# A nanobody against a Verrucomicrobiae plasmid stabilization protein

Target, a plasmid stabilization protein from Verrucomicrobiae: MTYEFHPAAEQEYADAAHWYEDQVEGLGGRFAAAIGQAVMSILKEPGRFQHLGDGLRVFRLNRWPYKLYYGYDQGGSHIRIVCVMHQKRQPEYWMERLRR

Starting nanobody, numbered sequentially along the chain: QVQLQESGGGLVQPGGSLRLSCAASGSISSVNIMGWYRQVPGKERELVATITSSGSATFADSARGRFTISRGNAKNTVYLQMNNLKPEDTAVYYCWSLDIFSTSGGTWGQGTQVTVSS

Predicted starting complex, target first:
Amino acid sequence: MTYEFHPAAEQEYADAAHWYEDQVEGLGGRFAAAIGQAVMSILKEPGRFQHLGDGLRVFRLNRWPYKLYYGYDQGGSHIRIVCVMHQKRQPEYWMERLRR
Amino acid sequence: QVQLQESGGGLVQPGGSLRLSCAASGSISSVNIMGWYRQVPGKERELVATITSSGSATFADSARGRFTISRGNAKNTVYLQMNNLKPEDTAVYYCWSLDIFSTSGGTWGQGTQVTVSS
Repeated sequence: MTYEFHPAAEQEYADAAHWYEDQVEGLGGRFAAAIGQAVMSILKEPGRFQHLGDGLRVFRLNRWPYKLYYGYDQGGSHIRIVCVMHQKRQPEYWMERLRR
Repeated sequence: QVQLQESGGGLVQPGGSLRLSCAASGSISSVNIMGWYRQVPGKERELVATITSSGSATFADSARGRFTISRGNAKNTVYLQMNNLKPEDTAVYYCWSLDIFSTSGGTWGQGTQVTVSS
């Protein structure tokens, strides 16, 4: 099972981690660890989390106000993280990342 | 575990340039954020610049337009090119690395002193 981040999603991850670090020393690292654990959970069971249609799925972080949107075709071997999104945002700003 | 080694600090005149290097070693995944913070004595650390594993960069307002950040060929080394340096850029510069699968809150270097003075 392989994975990748859309460059914009990686930037969102970086921006959020630095924002949390600016709020409280060490907090950015704890956020980053939660994202890493989420990615590991997706890689272990990529078809387990809520399906939104057309291979798009969402993983909701338990203790953080963030979601990971990812592409996965059932039975496939590759995961593409398309957005690291704050739960209060709406998805239309990243929908064009789904284009092949 | 990731380990960081900074280099390139020193004394420079106003308007001068310095290039800082940060070499990462250890287990580094394909998603690894690196960057630079700086700290003036008596103040909190502040972000200077970041670079993603794909090469996207972000800069603090104080650095924008004067500094650039890049990754080396192997992606394990990050460079901060600092141009048109000003006395207010004087600080200890810390490399920071955040690997997607890190079990800790990221890794900090030991710091390198940059002094901009006549």

All structures and binding outcomes here were predicted by computation, and none was measured.

## Step 1: S29->I/S56->Q

The binder's S29, in CDR1, grazed the target's Y3, and S56, in CDR2, grazed Q11. The double variant was predicted to bind far less tightly than the starting design, which remained the working design. It could not be placed reliably on the target, and neither mutation could be singled out as the cause.

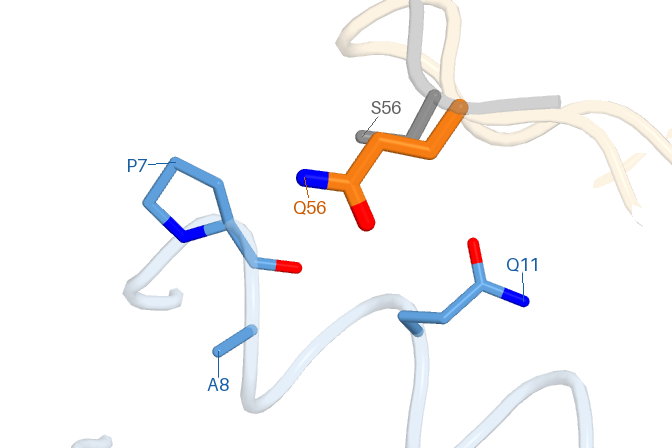
S56->Q near the target's P7, A8 and Q11, with the old side chain gray, the new one orange and target residues blue. Only one of the repeated predictions is pictured each time, with dashes for its possible hydrogen bonds; some don't hold up in repeat predictions, and the text doesn't count them.

## Step 2: S30->Y

S30, in CDR1, formed a hydrogen bond to the target's Y3. Following S30->Y, the modelled complex was much less stable, and serine was kept. No trustworthy binding arrangement emerged, perhaps because the ring was too bulky for the space beside Y3.

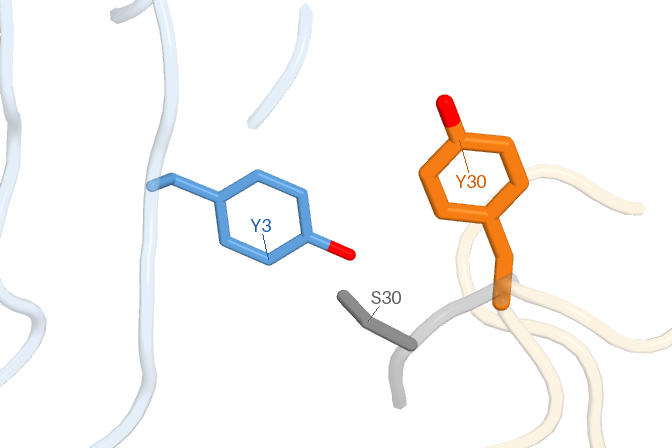
S30->Y beside the target's Y3.

## Step 3: I100->M

I100, in CDR3, rested against the target's F5 and Y13. With methionine installed, the nanobody was predicted to be a superior binder, and it became the working design. M100 kept those aromatic partners and also reached I35 and G36, while the binder's L98 settled against Y13 and A17. The longer, unbranched side chain probably followed this hydrophobic surface better than isoleucine could.

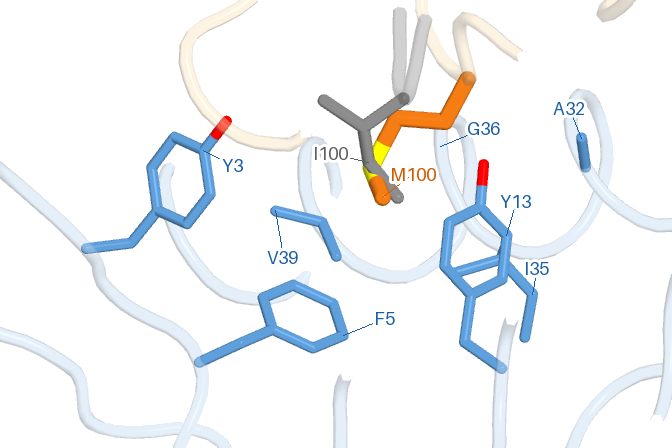
I100->M among the target's Y3, F5, Y13, A32, I35, G36 and V39.

## Step 4: T50->L

T50, in CDR2, had no persistent contact with the target in the working design. T50->L likely won on binding and was carried forward. Leucine lay against the target's H18, suggesting that its longer nonpolar side chain filled a gap beside the imidazole ring. Nearby, the binder's Y37 exchanged a hydrogen bond to H18 for one to D22.

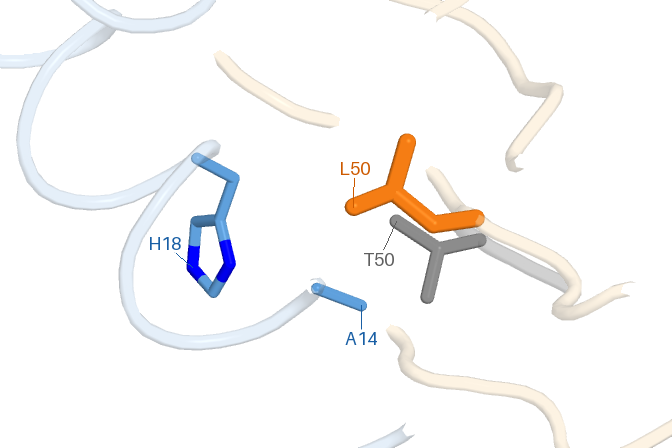
T50->L near the target's A14 and H18.

## Step 5: I33->R/M100->I

I33, in CDR1, lay against the target's E10, Y13 and A14, while M100 touched F5, Y13, I35 and G36. The pair was expected to lower affinity sharply and was dropped. No reliable complex was found. Since earlier designs had bound in the model with I100, the long, charged arginine in a largely nonpolar site was the likelier cause, though it was not tested alone.

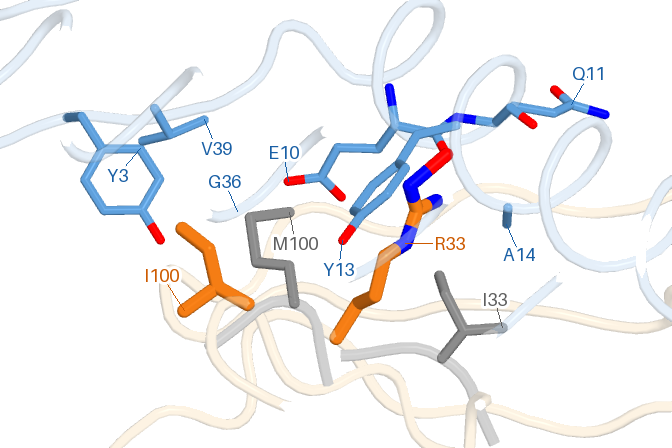
I33->R/M100->I with the target's Y3, E10, Q11, Y13, A14, G36 and V39.

## Step 6: S56->N

The binder's S56 made only glancing contact with the target's Q11. Per the model, S56->N probably left recognition intact, and the working design stood. Asparagine merely brushed P7 and Q11, as might be expected at the rim of an interface.

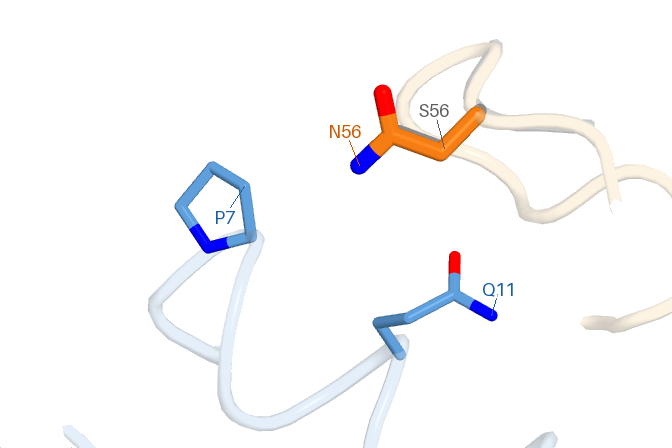
S56->N near the target's P7 and Q11.

## Step 7: S53->A/T103->I

S53, in CDR2, was hydrogen-bonded to the target's E10 through both backbone and side chain, whereas T103, in CDR3, had no lasting partner. The variant was predicted to bind about as tightly as the working design and was not adopted. A53 kept the backbone bond, and I103 grazed A33. The binder's T52 gained a hydrogen bond to E10, possibly making up for the missing hydroxyl.

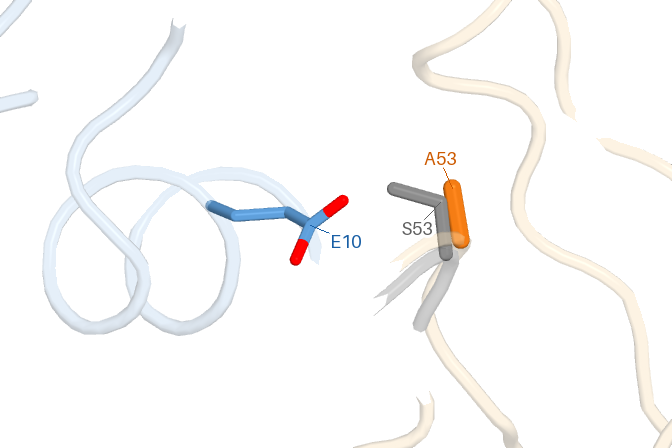
S53->A beside the target's E10.

## Step 8: S104->D

S104, in CDR3, skimmed the target's G29 and R30. Following S104->D, the computed complex was about equally stable, so serine stayed. Aspartate touched the same residues just as lightly and formed no salt bridge with R30, suggesting that it remained mostly in solvent.

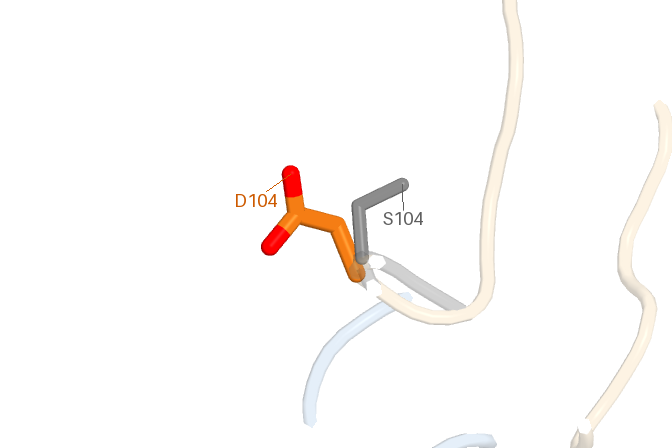
S104->D, with no target residue near enough to be drawn.

## Step 9: S30->T/W96->E

The binder's S30 now only brushed the target's Y3, while W96, in CDR3, lay against A17, H18 and E21. With both mutations installed, the nanobody was predicted to be a far inferior binder and was set aside. T30 still brushed Y3, but E96 placed a negative charge near E21, and the binder's Y37 lost its bond to D22. Repulsion and the loss of the broad indole surface offered a plausible, though unisolated, explanation.

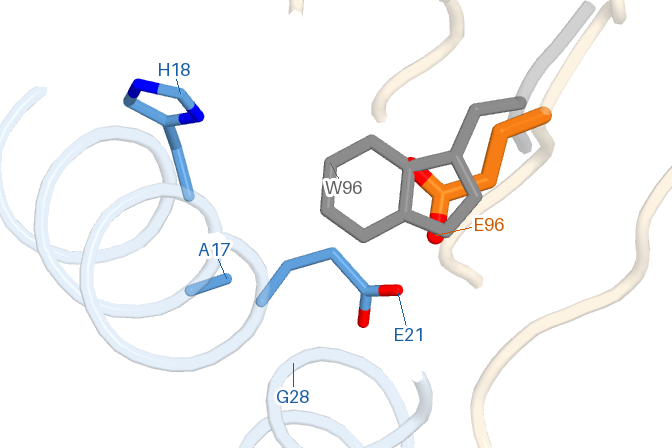
W96->E with the target's A17, H18, E21 and G28.

## Step 10: L98->F/G106->F

In CDR3, L98 sat against the target's Y13, A17 and A32, and G106 lightly touched G29. Against the working design, the pair likely lost on binding by a wide margin and was discarded. F98 kept the same partners, and F106 spread over A17, E21, G28 and G29. However, the binder's W96 lost H18 and E21, and Y37 lost E21, so the added bulk may have displaced useful contacts.

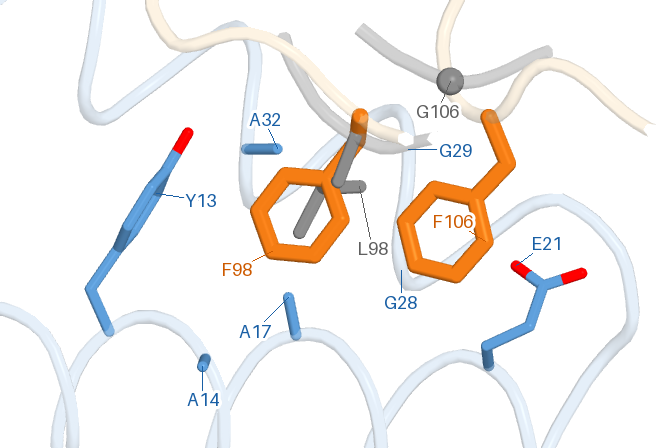
L98->F/G106->F among the target's Y13, A14, A17, E21, G28, G29 and A32.

## Step 11: G105->L

G105, in CDR3, passed lightly over the target's G29, A32 and A33. G105->L was expected to lower affinity and was not retained. Leucine pressed against G29, while the binder's I33 lost contact with E10. The loop may have needed glycine's small size or backbone freedom here.

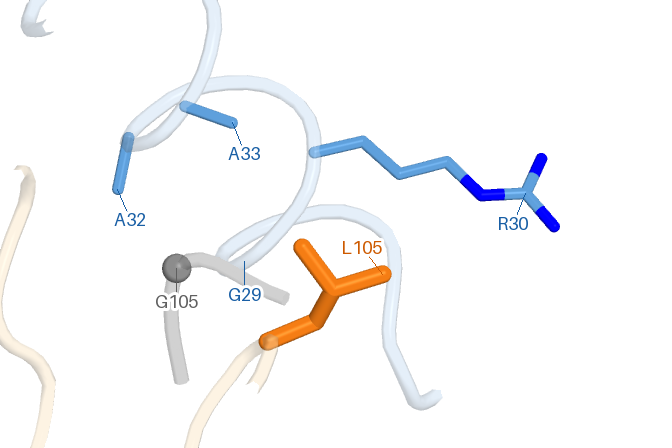
G105->L near the target's G29, R30, A32 and A33.

## Step 12: S53->R/G106->Y

The binder's S53 held the target's E10 through backbone and side-chain hydrogen bonds, and G106 skimmed G29. Per the model, the pair probably impaired recognition severely, leaving the working design unchanged. Despite its complementary charge, R53 only grazed E10. Y106 bonded to the backbone of A17 and covered E21, G28 and G29, while the binder's Y37 again lost E21. Either the weakened hold on E10 or crowding by the ring could have been responsible.

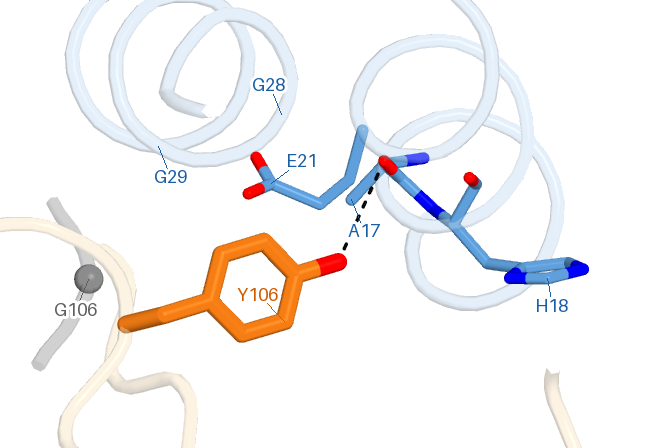
G106->Y with the target's A17, H18, E21, G28 and G29.

## Step 13: S53->T/S56->D

In CDR2, S53 was hydrogen-bonded to the target's E10, and S56 lay at the edge of Q11. The variant was predicted to bind more tightly and became the working design. T53 preserved both kinds of bond to E10, while D56 only brushed P7 and Q11. Elsewhere, the binder's S30 regained its bond to Y3, W96 reached G28, and M100 traded G36 for V39, although S54 lost a side-chain bond to E10. Threonine may have steadied the loop, but the contacts did not clearly explain the gain, and neither mutation was tested alone.

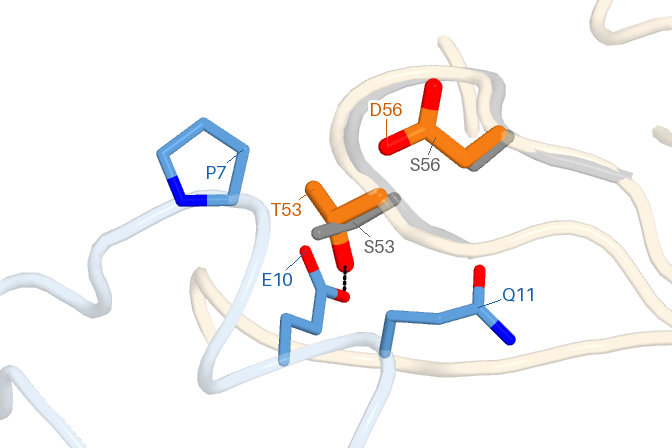
S53->T/S56->D near the target's P7, E10 and Q11.

## Step 14: T53->Y/W96->Q

The binder's T53 was bonded to the target's E10, and W96 covered A17, H18, E21 and G28. Following the double mutation, the modelled complex was far less stable, and both original residues were kept. The nanobody sat differently on the target, with neither new residue in sustained contact. Removing anchors in separate loops together probably undid the original fit.

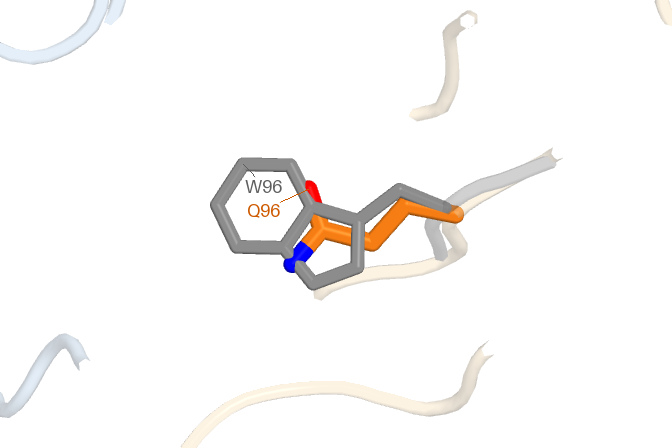
W96->Q, with the old binder overlaid on the new pose and no target residue near enough to be drawn.

## Step 15: S54->H

S54, in CDR2, rested on the target's P7 and bonded to E10 through its backbone. With histidine installed, the nanobody was predicted to be a roughly equivalent binder, and the working design stood. H54 kept those contacts and added hydrogen bonds to E10 and the backbone of F5. The cost of stripping water from these polar groups may have offset the new bonds.

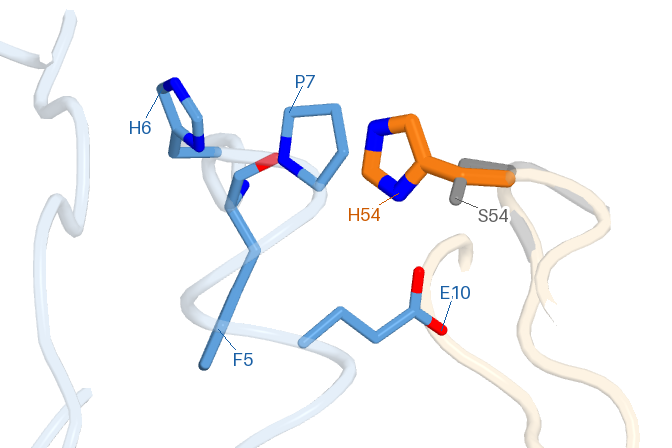
S54->H with the target's F5, H6, P7 and E10.

## Step 16: G105->Q

The binder's G105 lay in light contact with the target's G29, A32 and A33. Against the working design, G105->Q likely lost on binding and was dropped. Glutamine only skimmed G26, G29 and R30, while the binder's W96 lost A17 and Y37 lost its bond to the backbone of H18. With leucine also disfavored, size or backbone freedom seemed to matter more here than polarity.

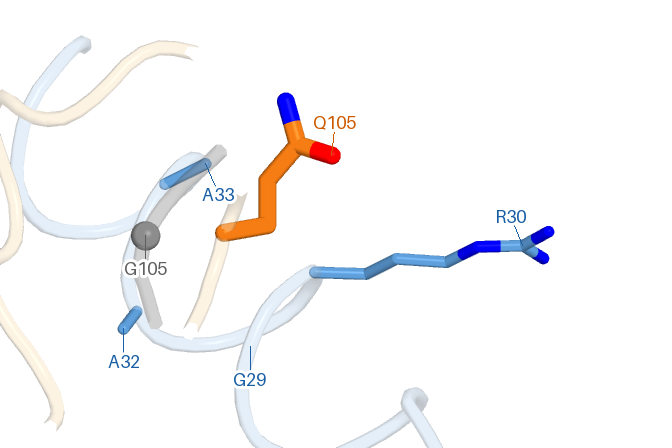
G105->Q near the target's G29, R30, A32 and A33.

## What the target favors

The best design came from step 13 and carried T50->L/S53->T/S56->D/I100->M. It was predicted to bind far better than the starting nanobody, with a confidently modelled interface.

Final sequence: QVQLQESGGGLVQPGGSLRLSCAASGSISSVNIMGWYRQVPGKERELVALITTSGDATFADSARGRFTISRGNAKNTVYLQMNNLKPEDTAVYYCWSLDMFSTSGGTWGQGTQVTVSS

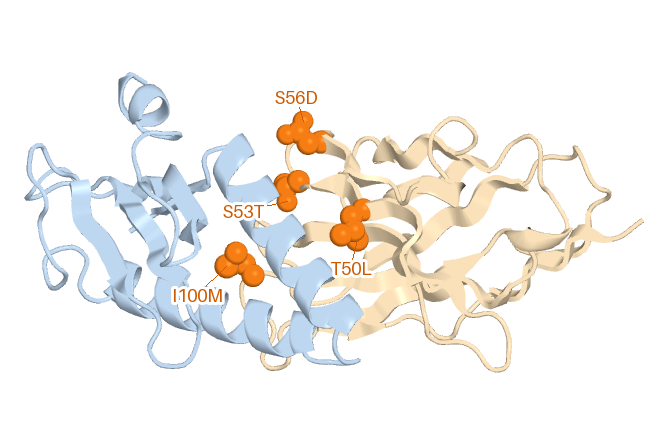
The final complex, with the target pale blue, the binder pale orange and side chains that differ from the start as orange spheres.

The predictions favor hydrophobic coverage of the target's Y3, F5, Y13, I35, V39 and M40, supplied by a flexible methionine at binder position 100 beside F101. V31 and I33 extend this coverage toward the target's E10 and A14. Around the target's H18 and E21, they favor leucine at binder position 50 and tryptophan at 96, supported by framework residues Y37, L47 and W108.

The favored polar contacts come from small CDR2 residues: the binder's T53 and the backbone of S54 hold the target's E10, and T58 bonds to Q11. The binder's S30 bonds to Y3, Y37 to H18 and D22, and R45 pairs with E25. Binder positions 54, 56 and 104 appear to tolerate some polar substitutions.

The predictions argue against tyrosine at binder position 30 and against replacing G105 with a large side chain. On the weaker evidence of paired mutations, they also discourage arginine at 33, bulky residues at 53, aromatic rings at 106 and polar replacements for W96, notably an acid facing the target's E21. Added contacts appear worthwhile only when the existing anchors stay in place.